The target was a copper chaperone from Anaerolineae, possibly a single domain of that protein.

Target sequence: MRTVNWVVPDFHCHHCLSRITEALRDIKGVRLLRSDPTTHTLTIEGSGPEVLAFAKRHLAQAGYPVQSNHNFE

Starting minibinder sequence: SRKRELEKLIKEEFKKLKKEFGEEAREVMKELSKVIKKYIKGMSADKAIANAFAVYRKMVKKYPSLDKAMHKIMLKILKIILQ

Modelled complex:
């Protein structure tokens, strides 16, 4: 299991949280641990990096793209 | 069994994709079937998922129009493997 913290700039309120939760429910192997609409952050637990990358793509399709942190180290 | 569910999924999704996408569907389902065969032969769930997502990324780059259709297939594969 792996935990990530994502900034989702369009996540402002609990109505958005409801939509985000439904989108993540579609994906086996991920779950939302914590959210903060004031910092626009989600804490996501996933079974591996590929499932998490897929969840990020799935959220983007639902209207909630994760802020890009470009770092190839 | 999960193996039978995956075999059934691959058959059904190939028929759907073939109706919509011709040759692109053939290439996609050929590559996904290779991954599913390896899983059925004993590849670990984690490796099978990683390989299936590798196919997904490659095919979406090559055929961007397939993204939505393949996305739905990937959701179903995850449901079966991780149930």
């Amino acid at each position: 299991m792996r935990t990530v913290n994502w900034v989702v700039p369009d996540f402002h309120c609990h109505h958005c949280l409801s939509r985000i939760t439904e989108a993540l429910r579609d994906i086996k192997g991920v779950r939302l641990l914590r959210s903060d609409p004031t910092t626009h952050t989600l804490t996501i637990e996933g079974s591996g990096p590929e499932v998490l990358a897929f969840a990020k793509r799935h959220l983007a399709q639902a209207g909630y793209p994760v802020q890009s942190n470009h770092n190839f180290e | 069994s999960r193996k039978r569910e995956l075999e059934k999924l691959i058959k059904e999704e190939f028929k759907k994709l073939k109706k919509e996408f011709g040759e692109e569907a053939r290439e996609v389902m050929k590559e996904l079937s290779k991954v599913i065969k390896k899983y059925i032969k004993g590849m670990s769930a984690d490796k099978a998922i990683a390989n299936a997502f590798a196919v997904y990324r490659k095919m979406v780059k090559k055929y961007p129009s397939l993204d939505k259709a393949m996305h739905k297939i990937m959701l179903k594969i995850l449901k079966i493997i991780l149930q």

All structures were computer models, and every effect on binding was predicted from them rather than measured.

The first round gave the binder tyrosine in place of Phe53, phenylalanine in place of Met74 and arginine in place of Lys79. The predicted affinity trailed that of the parent sequence, meaning the best design so far, which was retained. Phe53 and Met74 had both rested against the target's Phe54, and Lys79 against its Lys28. Larger side chains may have crowded these sites, but the variant could not be placed reliably.

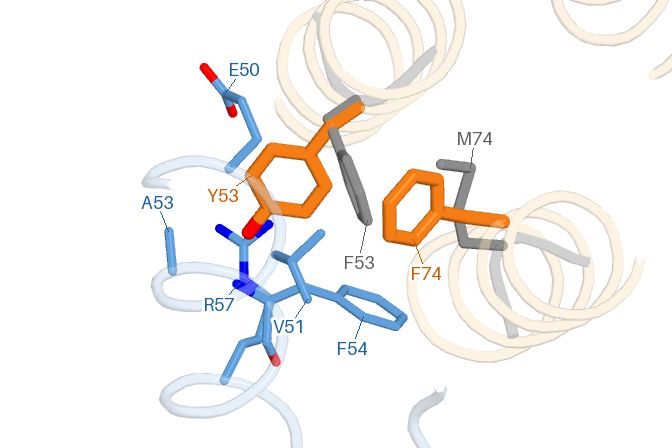
Tyrosine in place of Phe53 and phenylalanine in place of Met74, overlaid on the parent pose near target Glu50, Val51 and Phe54, with old side chains gray, new ones orange and target residues blue. Throughout, dashed lines are the polar contacts of just the one model drawn; the discussion ignores those that don't recur across predictions.

With methionine in place of Phe53, phenylalanine in place of Tyr56 and aspartate in place of Leu78, predicted engagement with the target faded. All three original residues had touched the target's Phe54. A carboxylate is costly to bury against an aromatic ring, making Asp78 a plausible but unproven cause.

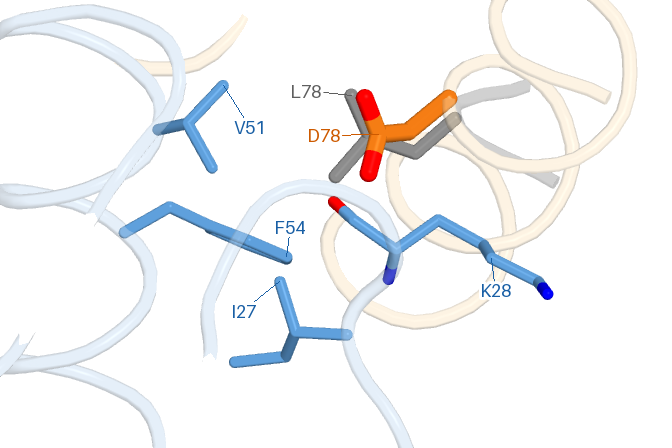
Aspartate in place of Leu78, overlaid on the parent pose near target Val51 and Phe54.

Following tyrosine in place of Phe53, leucine in place of Asp67 and tyrosine in place of His71, predicted affinity decreased. On the binder's fourth helix, Asp67 had grazed the target's Gln61, while His71 had hydrogen-bonded to its His58. Tyrosine may have been too large there, though no dependable complex emerged to show it.

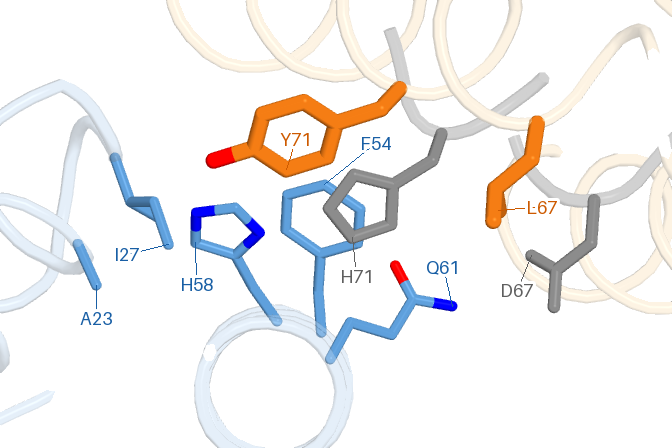
Tyrosine in place of His71 and leucine in place of Asp67, near target Phe54, His58 and Gln61.

The affinity predicted for asparagine in place of Ser1 and glutamate in place of both Leu75 and Lys79 fell short of the parent's. Ser1 had made no lasting contact, whereas Leu75 had lain against the target's Asp26, Ile27, Phe54 and His58. Two new negative charges near target Asp26 may together have been unfavorable, but the binding geometry was uncertain.

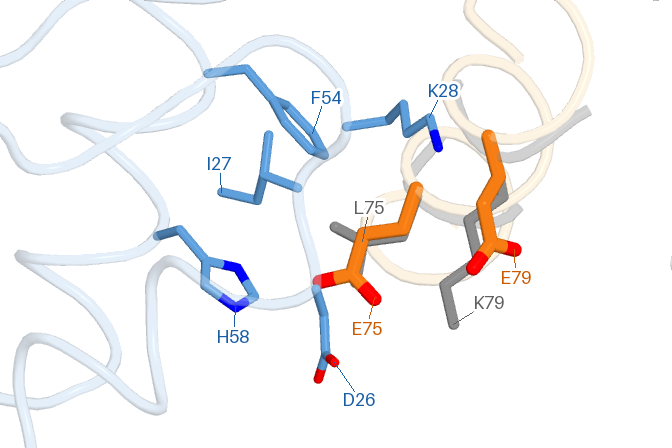
Glutamate in place of Leu75 and Lys79, near target Asp26, Lys28 and His58.

With arginine in place of Tyr56, glycine in place of Arg57 and serine in place of Leu75, engagement likely weakened in the model. The mutations removed an aromatic neighbor of the target's Phe54, a salt bridge to its Glu50 and the broad contact of Leu75. Their separate costs were unresolved, and the starting design remained the parent sequence.

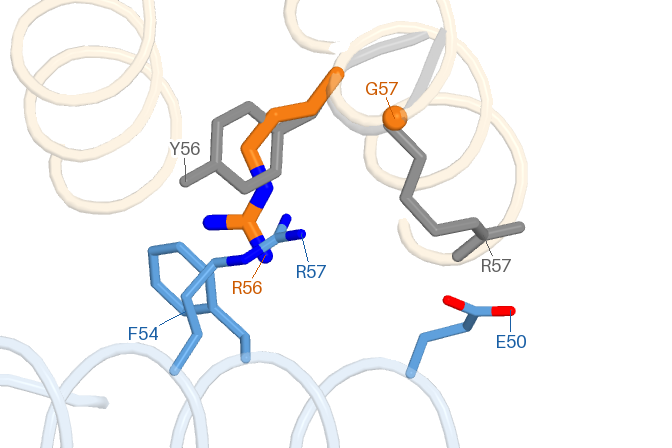
Arginine in place of Tyr56 and glycine in place of Arg57, overlaid on the parent pose near target Glu50, Phe54 and Arg57.

Following alanine in place of His71, predicted affinity increased, and this variant became the parent sequence. Histidine had touched the target's Phe54, His58 and Gln61, whereas alanine touched only Phe54. The hydrogen bond to His58 was therefore dispensable at this position. A methyl group probably let the fourth helix sit more comfortably, and alanine also favors helical structure.

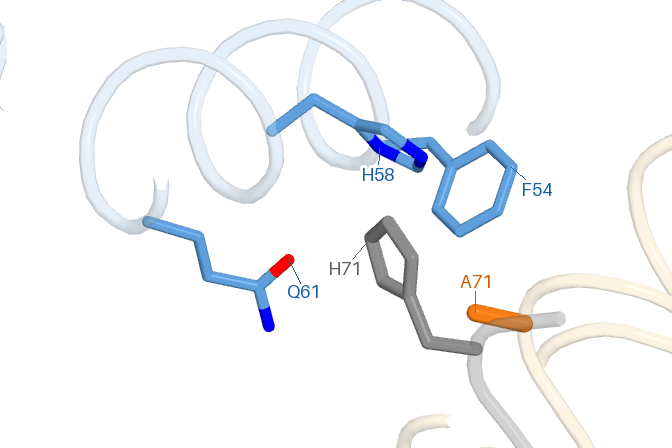
Alanine in place of His71, near target Phe54, His58 and Gln61.

The predicted affinity conferred by leucine in place of Ile10, glutamate in place of Leu75 and methionine in place of Lys79 far exceeded the parent's, and all three were carried forward. Position 10 stayed clear of the target, and position 79 still only brushed its Lys28. Glu75 gave up contact with target Ile27, kept Asp26 and Phe54, and formed a hydrogen bond to His58. That bond may have outweighed the like charge of Asp26, although no mutation was isolated. Glu75 had fared poorly alongside His71 and Glu79, so its value apparently depended on context.

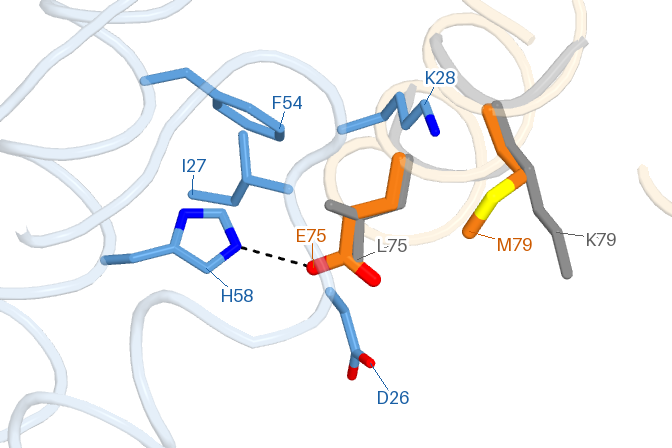
Glutamate in place of Leu75 and methionine in place of Lys79, near target Asp26, Lys28, Phe54 and His58.

With leucine in place of Phe53, asparagine in place of Asp67 and proline in place of Glu75, predicted engagement faded sharply. In the parent sequence, Asp67 formed a salt bridge with the target's Arg57, which neutral asparagine could not reproduce. Proline lacked the carboxylate that had bonded to target His58 and may also have bent the helix.

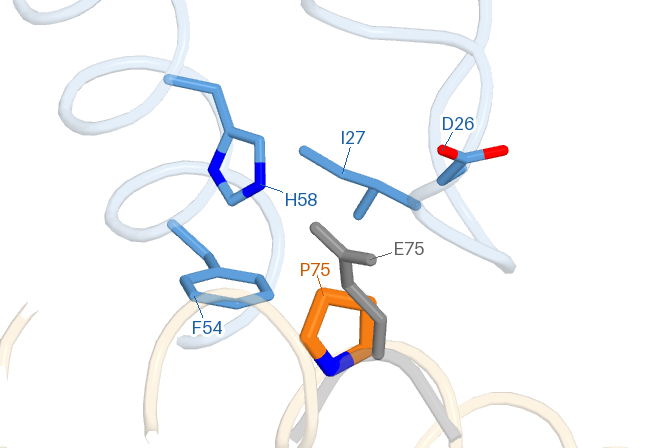
Proline in place of Glu75, overlaid on the parent pose near target Asp26, Phe54 and His58.

Following tyrosine in place of Lys68, predicted affinity was roughly maintained, and the mutation was not adopted. Both side chains only skimmed the target's Arg57, suggesting a peripheral position where neither charge nor ring mattered much.

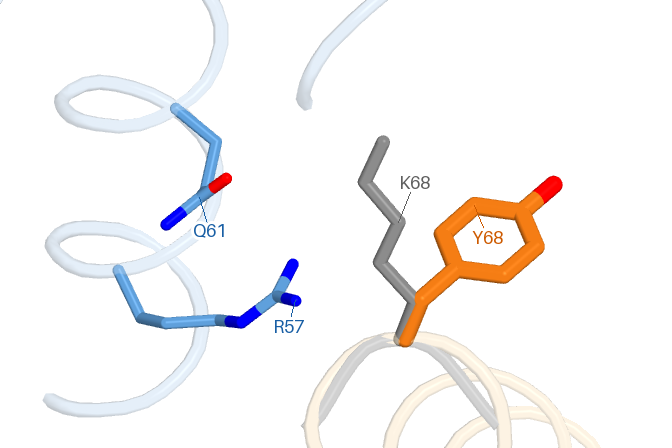
Tyrosine in place of Lys68, near target Arg57 and Gln61.

The affinity expected from leucine in place of Phe53, arginine in place of Glu75 and glutamate in place of Gln83 lay far below the parent's. Arginine might have complemented the target's Asp26, but could not accept a hydrogen bond from its His58. The ring of Phe53, which had met target Glu50 and Phe54, was also gone, and Gln83 had been only lightly engaged. No reliable structure separated these effects.

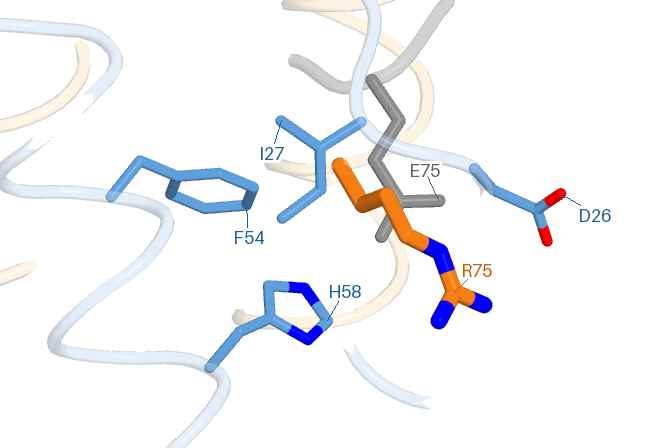
Arginine in place of Glu75, near target Asp26, Phe54 and His58.

With lysine in place of Asp67 and tyrosine in place of both Glu75 and Met79, modelled engagement dropped steeply. Lys67 put a positive charge where aspartate had paired with the target's Arg57. Repulsion there, or the bulk of two rings near target Asp26 and Lys28, could have contributed.

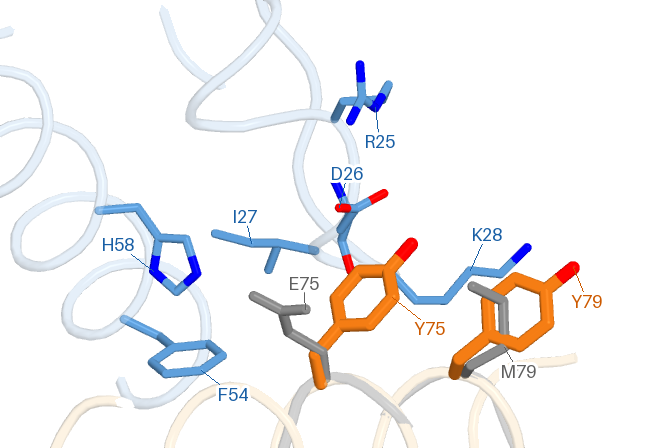
Tyrosine in place of Glu75 and Met79, overlaid on the parent pose near target Asp26, Lys28 and His58.

Following alanine in place of Glu75, predicted affinity decreased greatly, and the binder had no well-defined placement. This single mutation removed the like charge beside the target's Asp26, but also the side chain that reached its Phe54 and His58. Those contacts were apparently worth more than any relief from repulsion.

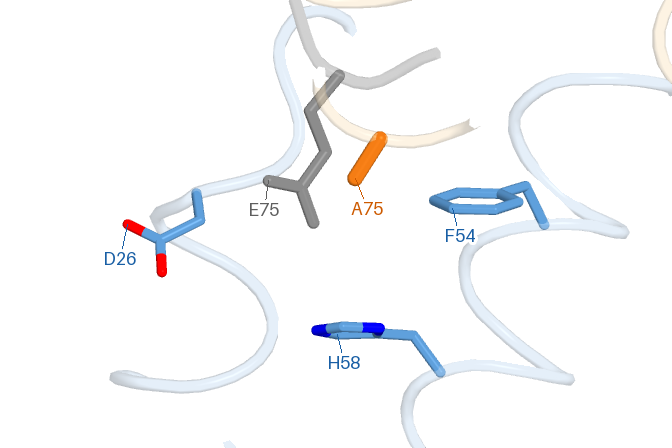
Alanine in place of Glu75, near target Asp26, Phe54 and His58.

The predicted affinity conferred by asparagine in place of Gln83 trailed the parent's by a wide margin. Both amides, at the binder's C-terminus, made only glancing contact with the target's Lys28. Elsewhere, Glu75 ceased to rest against target Asp26, hinting at a shifted helix, but the contacts did not explain so large a loss.

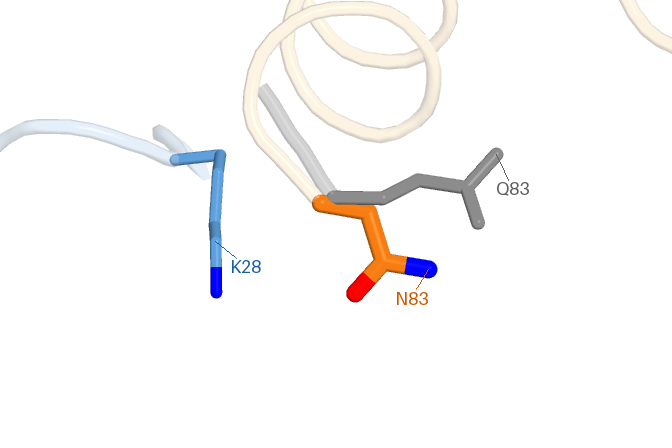
Asparagine in place of Gln83, near target Lys28.

With tyrosine in place of Ala71, engagement likely faded severely, and the model gave no trustworthy complex. Alanine had sat against the target's Phe54. Since it had also outperformed histidine, the simplest inference was that this site had little room for a ring.

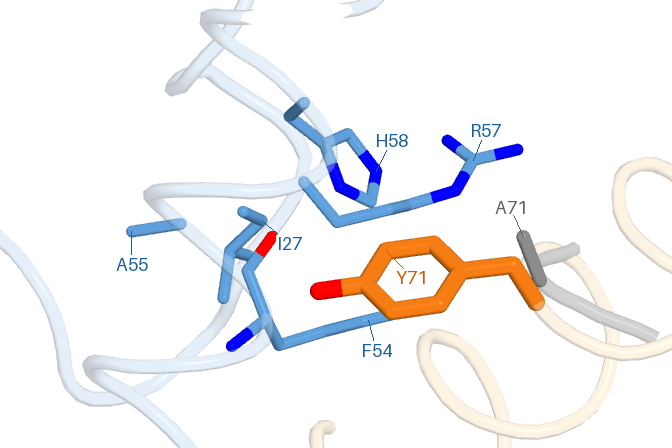
Tyrosine in place of Ala71, overlaid on the parent pose near target Phe54 and His58.

Following phenylalanine in place of Arg57 on the binder's third helix, predicted affinity fell markedly. The salt bridge to the target's Glu50 was exchanged for contact with its Ala53, and the binder's Asp67 gained a hydrogen bond to target Gln61. These additions apparently could not make up for the lost charge pair.

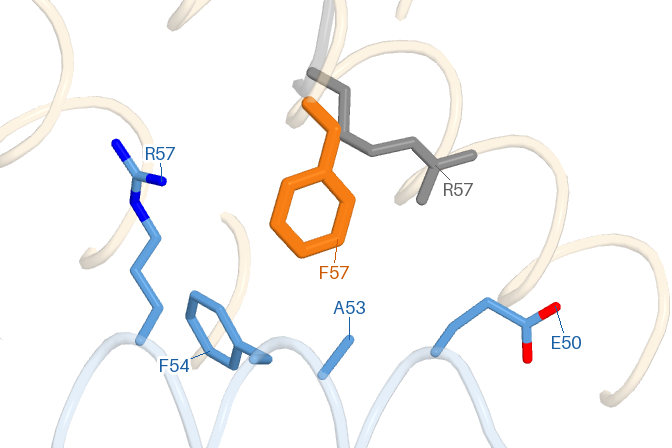
Phenylalanine in place of binder Arg57, near target Glu50 and Ala53.

The affinity computed for proline in place of Tyr56, leucine in place of Lys68 and arginine in place of Glu75 was far lower than the parent's. Tyr56 had leaned on the target's Phe54 and hydrogen-bonded to its Arg57. Proline could do neither in the same way and risked distorting the third helix, while losing Glu75 was probably costly too.

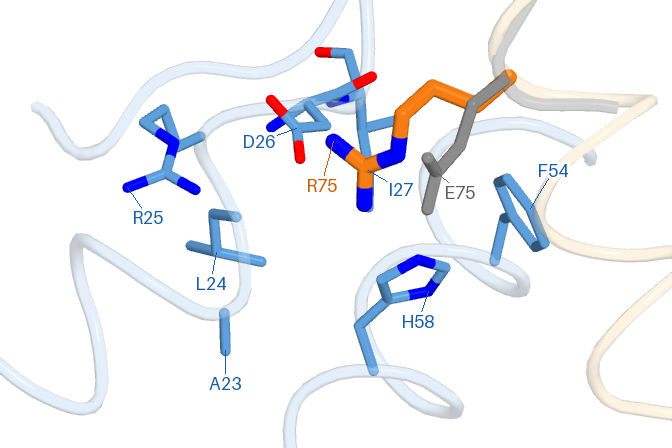
Arginine in place of Glu75, overlaid on the parent pose near target Asp26, Phe54 and His58.

With leucine in place of Phe53, tyrosine in place of Arg57 and alanine in place of Asp67, predicted engagement weakened greatly. The mutations removed the charges that had paired with the target's Glu50 and Arg57, along with a ring beside its Phe54. Any of these losses could have contributed.

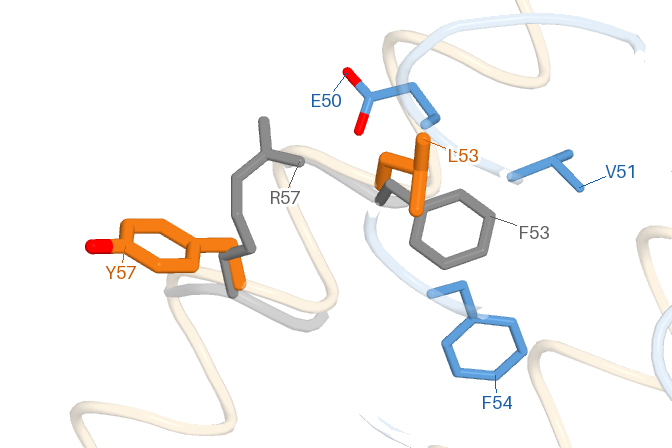
Leucine in place of Phe53 and tyrosine in place of binder Arg57, overlaid on the parent pose near target Glu50 and Phe54.

Following arginine in place of Lys34, glutamate in place of Asn51 and phenylalanine in place of Leu78, predicted affinity decreased sharply. Of these binder residues, only Leu78 had steadily touched the target, at Val51 and Phe54. A rigid ring may have fitted poorly there, although effects on the binder's fold could not be excluded.

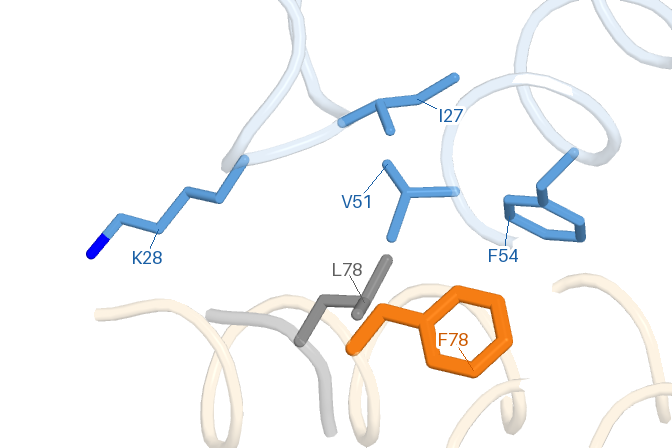
Phenylalanine in place of Leu78, near target Val51 and Phe54.

The predicted affinity conferred by isoleucine in place of Met79 fell far behind the parent's. Either residue merely grazed the target's Lys28, but Glu75 lost contact with target Asp26, and Leu78 with target Val51. Isoleucine, branched close to the backbone, may have displaced the helix and its neighboring side chains.

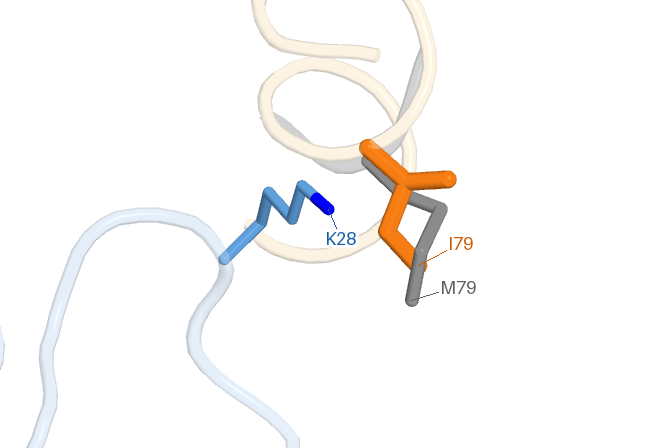
Isoleucine in place of Met79, near target Lys28.

The best design overall came from the seventh round, carrying Leu10, Ala71, Glu75 and Met79. It had a confidently modelled interface and was predicted to bind far better than the starting design.

Final sequence: SRKRELEKLLKEEFKKLKKEFGEEAREVMKELSKVIKKYIKGMSADKAIANAFAVYRKMVKKYPSLDKAMAKIMEKILMIILQ

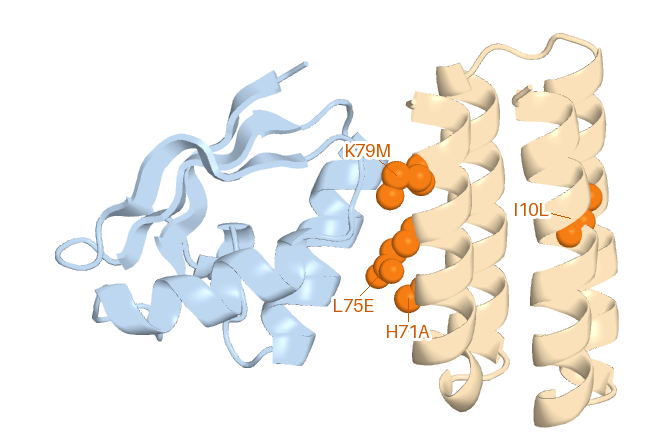
The final complex, with the target pale blue, the binder pale orange and side chains that differ from the start as orange spheres.

The predictions favored a binder that surrounded the target's Phe54 with aromatic Phe53 and Tyr56, flexible nonpolar Met74 and Leu78, and a small residue at position 71. At the margins, the binder's Ile49 met target Glu50 and its Leu82 met target Lys28. Polar partners completed the interface: a positive side chain at binder position 57 for target Glu50, Asp67 and the Tyr56 hydroxyl for target Arg57, and Glu75 for target His58, despite the nearby Asp26. Single mutations supported Arg57, Ala71 and Glu75 most directly, while the other core preferences rested on contacts and combined mutations.

The predictions disfavored rings at binder position 71, shortening Glu75 to alanine and trading the Glu50 salt bridge for nonpolar contact. Less certainly, they disfavored prolines in the interface helices and aspartate or phenylalanine at position 78. Light contact did not guarantee tolerance: position 68 accepted tyrosine, yet the predictions strongly preferred Met79 to isoleucine and Gln83 to asparagine.